The binder covers a surface of the hydrogenase maturation factor HypA from Blastopirellula made up of a β-strand, the N-terminal helix and nearby loops. Every structure and every effect on binding described here comes from computation, not experiment.

Target sequence: MHERSLAQALLNQIAEIANAHPASKVVVIRISIGLFSGVEPELFRMALETMVPDSPYHDAKIEMGVVEIEAHCPQCDHRFPVKAFSFTCPRCGGQDTSVVQGEDLVLESLVLEEEASCPTTT

Starting binder: QLPLDPSEYEWRMVLLGYREVSEPYVDASGRRRREIPLKARERIVPLNPEDWESMTAGEKHALLEALRAQ

Folding the sequences together gives this model.
Amino acid sequence: MHERSLAQALLNQIAEIANAHPASKVVVIRISIGLFSGVEPELFRMALETMVPDSPYHDAKIEMGVVEIEAHCPQCDHRFPVKAFSFTCPRCGGQDTSVVQGEDLVLESLVLEEEASCPTTT
Amino acid sequence: QLPLDPSEYEWRMVLLGYREVSEPYVDASGRRRREIPLKARERIVPLNPEDWESMTAGEKHALLEALRAQ
């Protein structure tokens, strides 16, 4: 299941970043999933929710957004939302358009919270 | 309608790097926080990535729909 493999790869990337900030903990993980990425958002969410409890980020909030498909028409220099997978420029009817948004699964950001204190130094 | 064959597709996480970390801030609950913007990307690619990059948007869509029908 490729959603589980991608979730593991994402957690590995988060770990590399978190290890660069050892005095902080990850409190929010922000992800976007493009509708043209081949990744199903609900399956990816389920994979993360299955795997996160066994990770250092079990208390982190996962914020996952869905990114709509947008395309660009080079004849009109016009960027437009793609509806019903119609890649035809709505301004000129040109079909030589390219997708400029929605092809990727993206780790958008991490929110780190500083460890405020060492409360149990006994 | 073709069955999904994982050996024909390779998922790639493309890390483009991350930008400079935002300055710390205090949120509504009084906690010190910092946001690190990242651009880790992933895309479906066939075993020959040049084939994927040569497809039109319509051809890519048809491939994804065929895989979902499995």

Each trial edits the parent, meaning the best design so far. Edited residues belong to the binder, and the residues they contact belong to the target.

## Trial 1

Problem: Glu42 to Tyr in strand 4 accompanies Ala57 to Val in helix 2. The starting design cannot be placed reliably on the target, so the old contacts are unknown. Is the variant a predicted improvement?

Solution: Yes, and it becomes the parent. Tyr42 rests against target Leu6, Leu10 and Leu105, forming a backbone hydrogen bond with Leu105, while Val57 meets Phe87. Both plausibly bury hydrophobic surface, though their contributions cannot be separated.

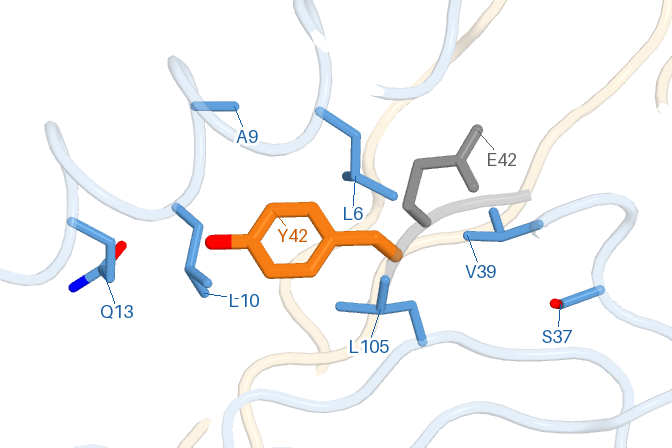
Glu42 to Tyr near Leu6, Leu10 and Leu105, with the old side chain gray, the new one orange and target residues blue. Each close-up shows one of several predicted models, with close polar atoms joined by dashes; the description keeps to bonds found in a majority of the models.

## Trial 2

Problem: The edits are Arg32 to Ser in strand 3 and Arg41 to Lys in strand 4. The arginines form salt bridges with target Glu114 and Asp104, respectively. Might poorer binding be expected?

Solution: No; predicted binding is similar, and the parent stays. Both salt bridges vanish, so they seem dispensable. Ser32 keeps the backbone hydrogen bond to Glu114, and Lys41 still lies against Asp104 and Val106.

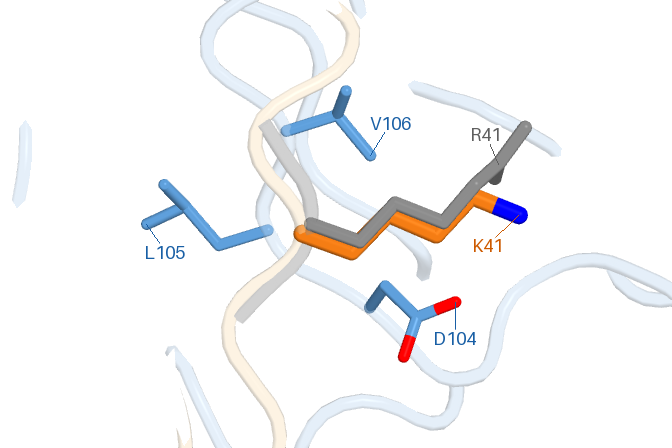
Arg41 to Lys beside target Asp104 and Val106.

## Trial 3

Problem: Glu20 to Asn alters a loop residue with no stable contact, and Lys60 to Arg alters a helix 2 residue touching target Phe36. Would modelled binding be better or worse?

Solution: Neither, so both edits are dropped. Asn20 only grazes Ile17. Arg60 keeps the Phe36 contact, probably because both long side chains can lie along the ring.

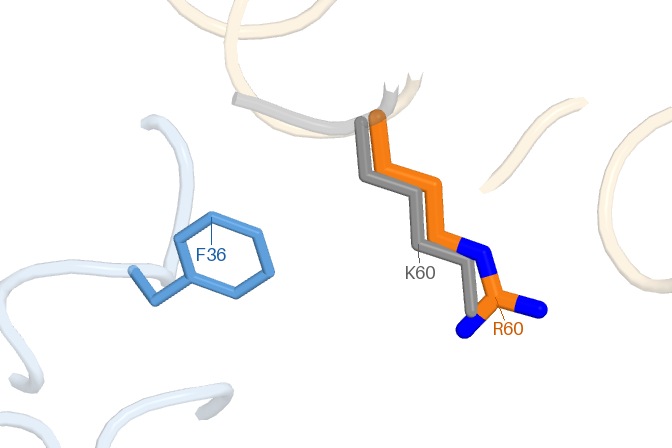
Lys60 to Arg beside target Phe36.

## Trial 4

Problem: Arg32 to Ser now accompanies Ala40 to Leu in strand 4. Arg32 pairs with target Glu114, and Ala40 bonds to Leu107 through the backbone. How would you summarise the predicted consequence?

Solution: Essentially unaltered binding; the parent stays. Both backbone bonds survive, and Leu40 adds packing against Gln13 and Leu107. The backbone pairing may matter more here than the side chains.

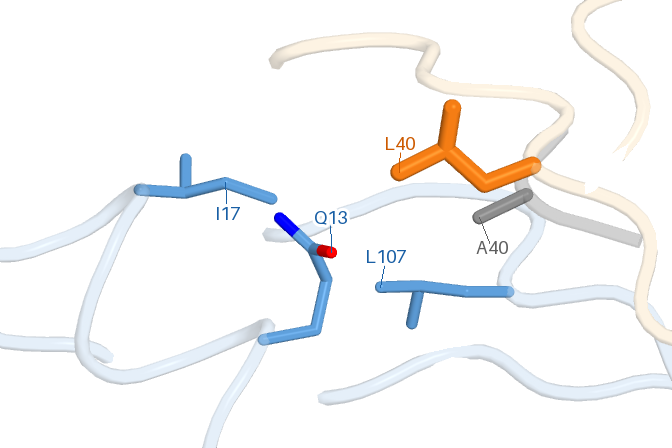
Ala40 to Leu near target Gln13, Ile17 and Leu107.

## Trial 5

Problem: Glu20 to Gln neutralises a loop residue that has no lasting contact with the target. Is this a predicted gain or loss?

Solution: Seemingly a wash, and it is not kept. Gln20 finds no partner either, so the charge here appears to matter little.

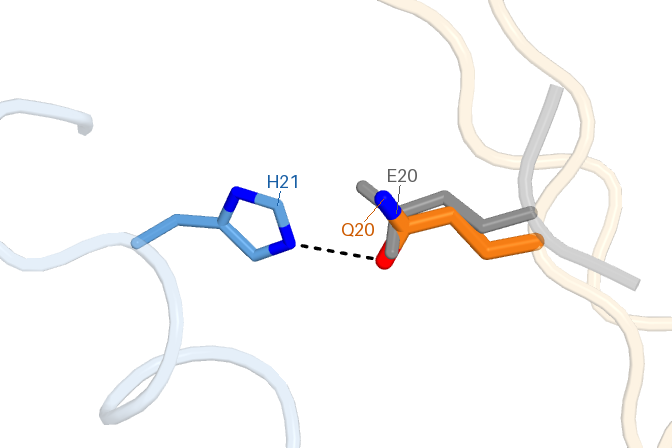
Glu20 to Gln with target His21.

## Trial 6

Problem: Arg43 to Met in strand 4 joins Val57 to Ile. Arg43 forms salt bridges with target Glu103 and Asp104, and Val57 touches Phe87. Does the model suggest an improvement?

Solution: No, a step backward, and the parent stays. Ile57 reaches Ser98 and Val99 as well as Phe87, but Met43 only brushes the acidic pair. Binder Lys39 also loses its bonds to Leu107 and Glu108. Lost charge pairing is a plausible cause, though either edit could contribute.

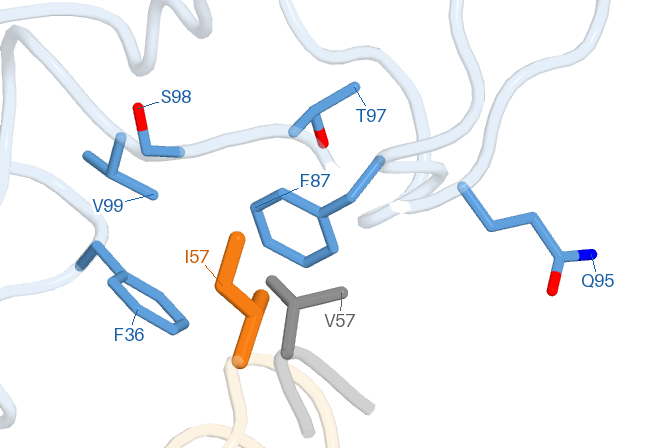
Val57 to Ile near target Phe87, Ser98 and Val99.

## Trial 7

Problem: Glu20 to Trp accompanies Arg43 to Met. Glu20 has no regular partner, while Arg43 pairs with target Glu103 and Asp104. Might poorer binding be expected?

Solution: Yes, poorer binding is predicted, and both edits are discarded. Trp20 makes no stable contact, Met43 cannot form the salt bridges, and binder Lys39 again loses its backbone bonds. Two setbacks sharing Met43 suggest, without isolating it, that this acidic patch favors a positive charge.

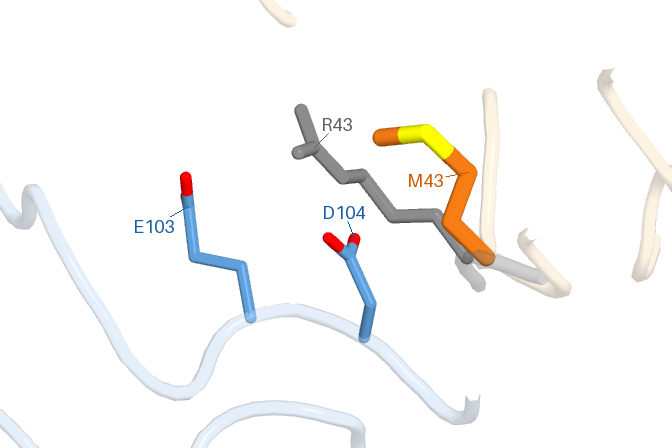
Arg43 to Met beside target Glu103 and Asp104.

## Trial 8

Problem: The edits are Tyr18 to Arg in a loop and Pro37 to Arg in strand 3. Tyr18 has no persistent contact, and Pro37 skims target Glu108 and Ser109. Would modelled binding be better or worse?

Solution: Better, and both edits enter the parent. Arg18 reaches Ile17, Arg37 remains marginal, and binder Tyr42 gains a hydrogen bond to Gln13 while losing its packing against Leu105. Added positive charge may suit this acidic target, but neither edit can claim the gain alone.

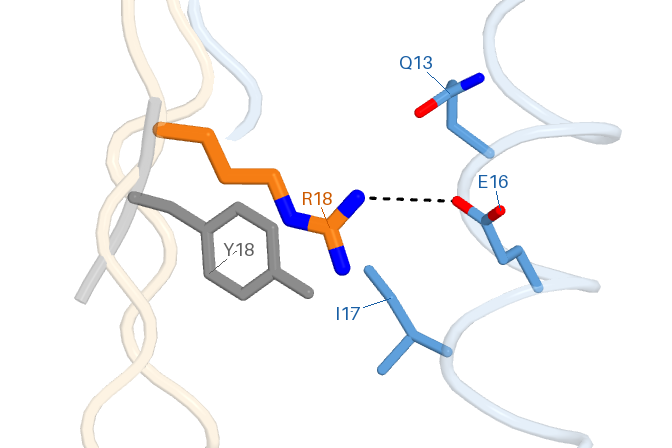
Tyr18 to Arg near target Gln13, Glu16 and Ile17.

## Trial 9

Problem: Arg31 to Glu in strand 3 comes with Leu67 to Val in helix 2. Arg31 forms a salt bridge with target Glu113, and Leu67 touches His2. What, in brief, is the predicted consequence?

Solution: Little change in binding, so the parent stays. Glu31 puts a like charge near Glu113, and Val67 leaves His2 and just reaches Gly38. Both look unfavorable, and the contacts do not clearly explain the tolerance.

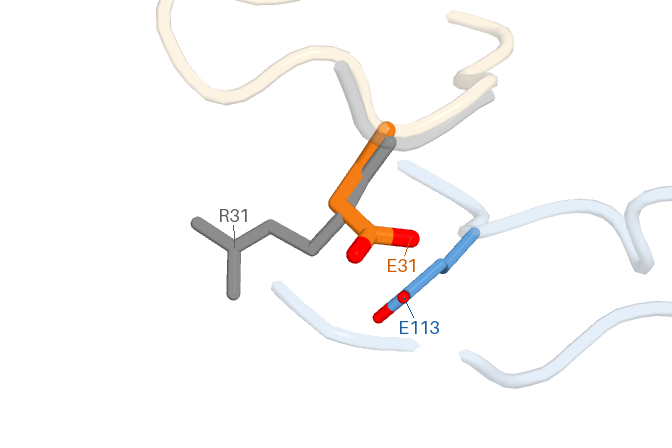
Arg31 to Glu beside target Glu113.

## Trial 10

Problem: Arg31 to Lys and Arg34 to Glu both alter strand 3. Arg31 pairs with target Glu113, and Arg34 bonds to Leu112 through the backbone. Would you predict a gain or a loss?

Solution: Seemingly neither, and the edits are dropped. Lys31 preserves the salt bridge. Glu34 preserves the backbone bond, which probably explains why reversing this charge is tolerated.

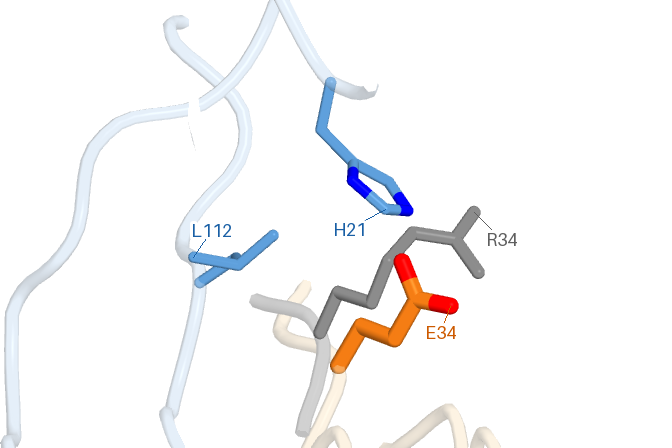
Arg34 to Glu near target His21 and Leu112.

## Trial 11

Problem: Lys39 to Arg changes a strand 4 residue with backbone bonds to target Leu107 and Glu108 and a salt bridge to Glu108. Is it a predicted improvement?

Solution: No, it is on par, and Lys39 stays. Arg39 loses the salt bridge but retains the backbone bonds, which are likely the more important links.

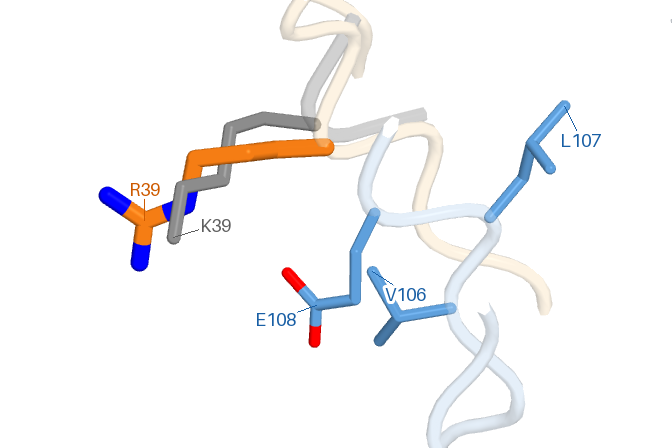
Lys39 to Arg beside target Leu107 and Glu108.

## Trial 12

Problem: Glu20 to Lys reverses the charge of a loop residue that now brushes target His21. Might poorer binding be expected?

Solution: No; modelled binding is similar, and the parent stays. Lys20 has no consistent contact, and binder Arg18 slips off Ile17. Position 20 seems too peripheral to matter much.

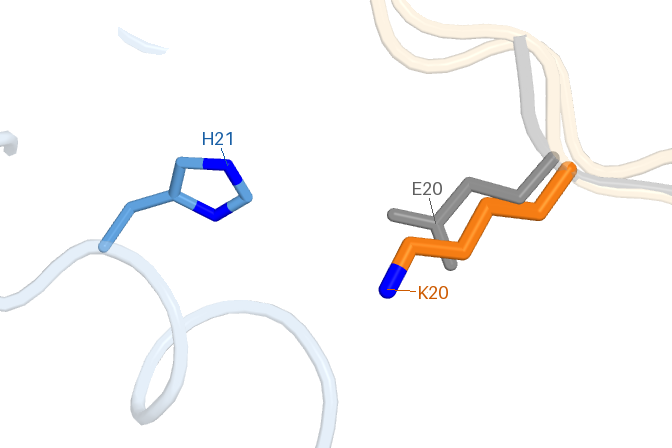
Glu20 to Lys with target His21.

## Trial 13

Problem: Arg33 to Glu changes a strand 3 residue that lies against target Val111 and Glu113 and forms a salt bridge with the latter. Would predicted binding be better or worse?

Solution: Worse, apparently, so Arg33 stays. Glu33 keeps the packing but faces Glu113 with a like charge. Attraction turning to repulsion is the likely cost, and position 33 appears more sensitive to it than position 31.

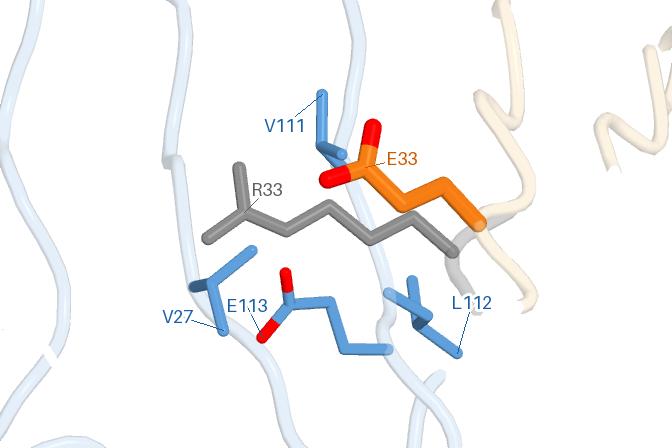
Arg33 to Glu beside target Val111 and Glu113.

## Trial 14

Problem: Leu15 to Tyr in strand 1 accompanies Arg32 to Tyr. Leu15 has no stable partner, while Arg32 holds target Glu114 by a salt bridge and a backbone bond. How would you sum up the modelled effect?

Solution: Enhanced binding, making this the parent. Tyr15 grazes Gln13, and Tyr32 keeps the backbone bond while trading the salt bridge for contact with Ala116. Binder Ala40 gains packing against Gln13, and Tyr42 against Leu6 and Ala9. A closer fit to the target helix may explain the pair's benefit.

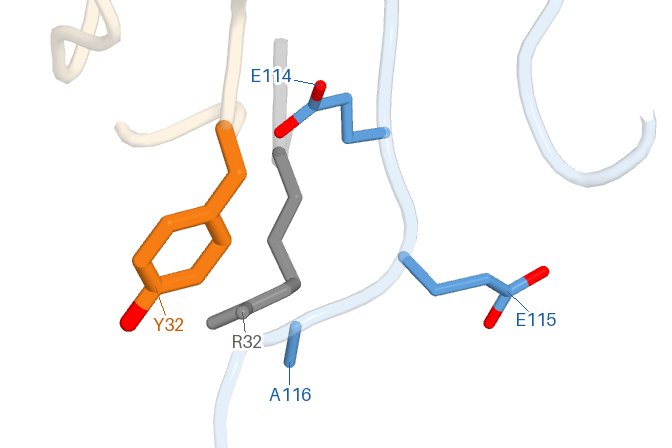
Arg32 to Tyr near target Glu114 and Ala116.

## Trial 15

Problem: Lys60 to Tyr puts a ring on helix 2 where the lysine leans on target Phe36. Is this a predicted gain or loss?

Solution: Seemingly a loss, so Lys60 stays. Tyr60 still touches Phe36, but binder Arg68 loses contact with Val39. Since arginine is tolerated in trial 3, the site may prefer a flexible, positive side chain.

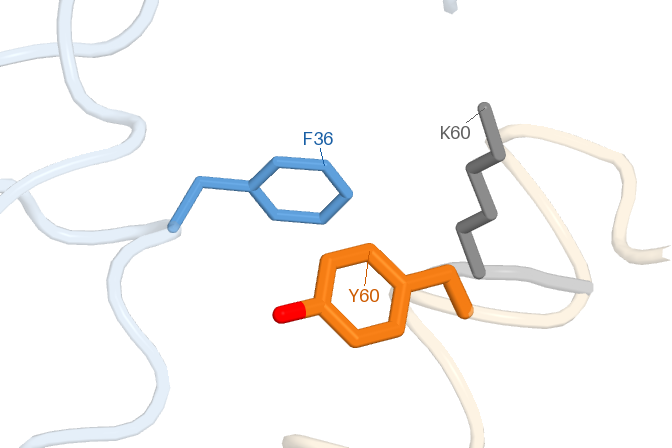
Lys60 to Tyr beside target Phe36.

## Trial 16

Problem: Glu35 to Thr in strand 3 joins Val57 to Phe. Glu35 forms a salt bridge with target Arg30, hydrogen-bonds to Ser109 and touches Val111. Val57 sits against Phe36, Phe87 and Thr97. Is the variant a computed improvement?

Solution: No, a step backward, and the parent stays. The shorter Thr35 loses both polar links. Phe57 gains Ser98 and Val99 but leaves Phe36, as does binder Lys60. Lost polar bonds, excess bulk or both could be responsible.

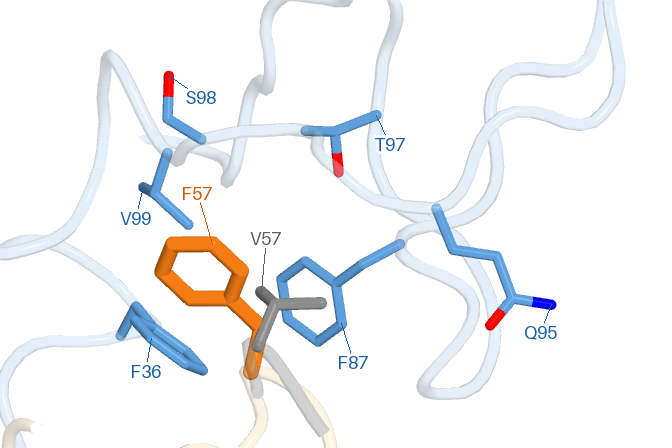
Val57 to Phe near target Phe36, Phe87 and Thr97.

## Trial 17

Problem: Met13 to Thr shortens a strand 1 residue that rests on target Leu6 and Ala9. Might poorer binding be expected?

Solution: No; it is predicted to bind better and becomes the parent. Thr13 makes only glancing contact with Ser5 and Leu6, so the contacts do not explain the gain. A small, β-branched residue may suit the strand or ease crowding.

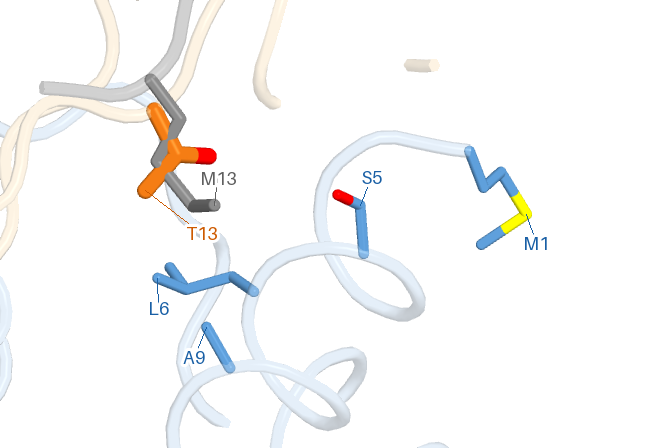
Met13 to Thr near target Ser5, Leu6 and Ala9.

## Trial 18

Problem: Ile44 to Ser in strand 4 and Leu67 to Asn in helix 2 replace two hydrophobic residues that touch target His2. Would modelled binding be better or worse?

Solution: Far worse, and neither edit is kept. Ser44 scarcely reaches His2 and Ser37, Asn67 hydrogen-bonds to His2, and binder Arg68 loses its packing against Gly38 and Val39. One hydrogen bond probably cannot replace the hydrophobic packing, though the blame cannot be divided between the edits.

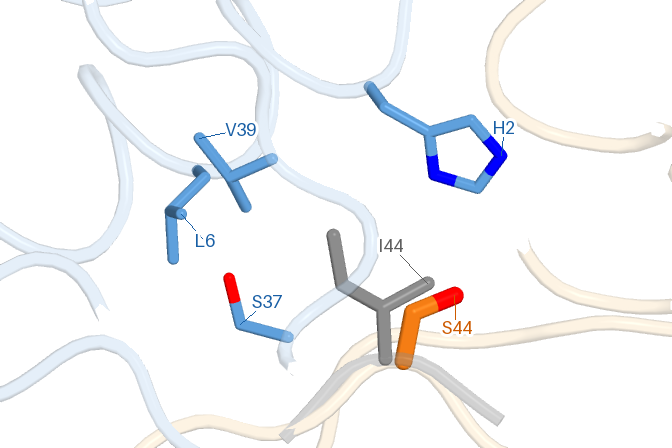
Ile44 to Ser near target His2 and Ser37.

## What the predictions favor

The best design comes from trial 17 and carries Thr13, Tyr15, Arg18, Tyr32, Arg37, Tyr42 and Val57. It is predicted to bind far better than the start, with a confidently modelled interface.

Final binder: QLPLDPSEYEWRTVYLGRREVSEPYVDASGRYRREIRLKARYRIVPLNPEDWESMTVGEKHALLEALRAQ

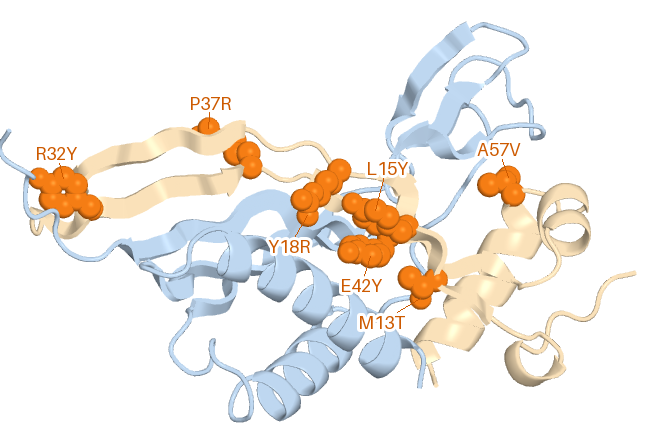
The final complex, with the target pale blue, the binder pale orange and side chains that differ from the start as orange spheres.

The predictions favor backbone pairing between binder strands 3 and 4 and the target stretch from Leu105 to Glu114. Side chains at binder positions 32, 34, 39 and 40 can vary while that pairing holds. Charges should complement the target: binder Arg33 for Glu113, Arg43 for Glu103 and Asp104, and Glu35 for Arg30. In the final model, binder Arg18 also pairs with Glu16, and Arg68 with Glu40.

Hydrophobic packing completes the interface. Binder Ile36, Leu38 and Tyr42 cover the target's N-terminal helix, Ile44 and Leu67 meet His2, and Val57, Lys60, His61 and Leu64 gather around Phe36. The models favor a small threonine over methionine at binder position 13 and argue against an acid at 33, tyrosine at 60, and polar residues at both 44 and 67. Less certainly, since these edits come in pairs, they discourage removing the charge at 35 or 43 and enlarging Val57.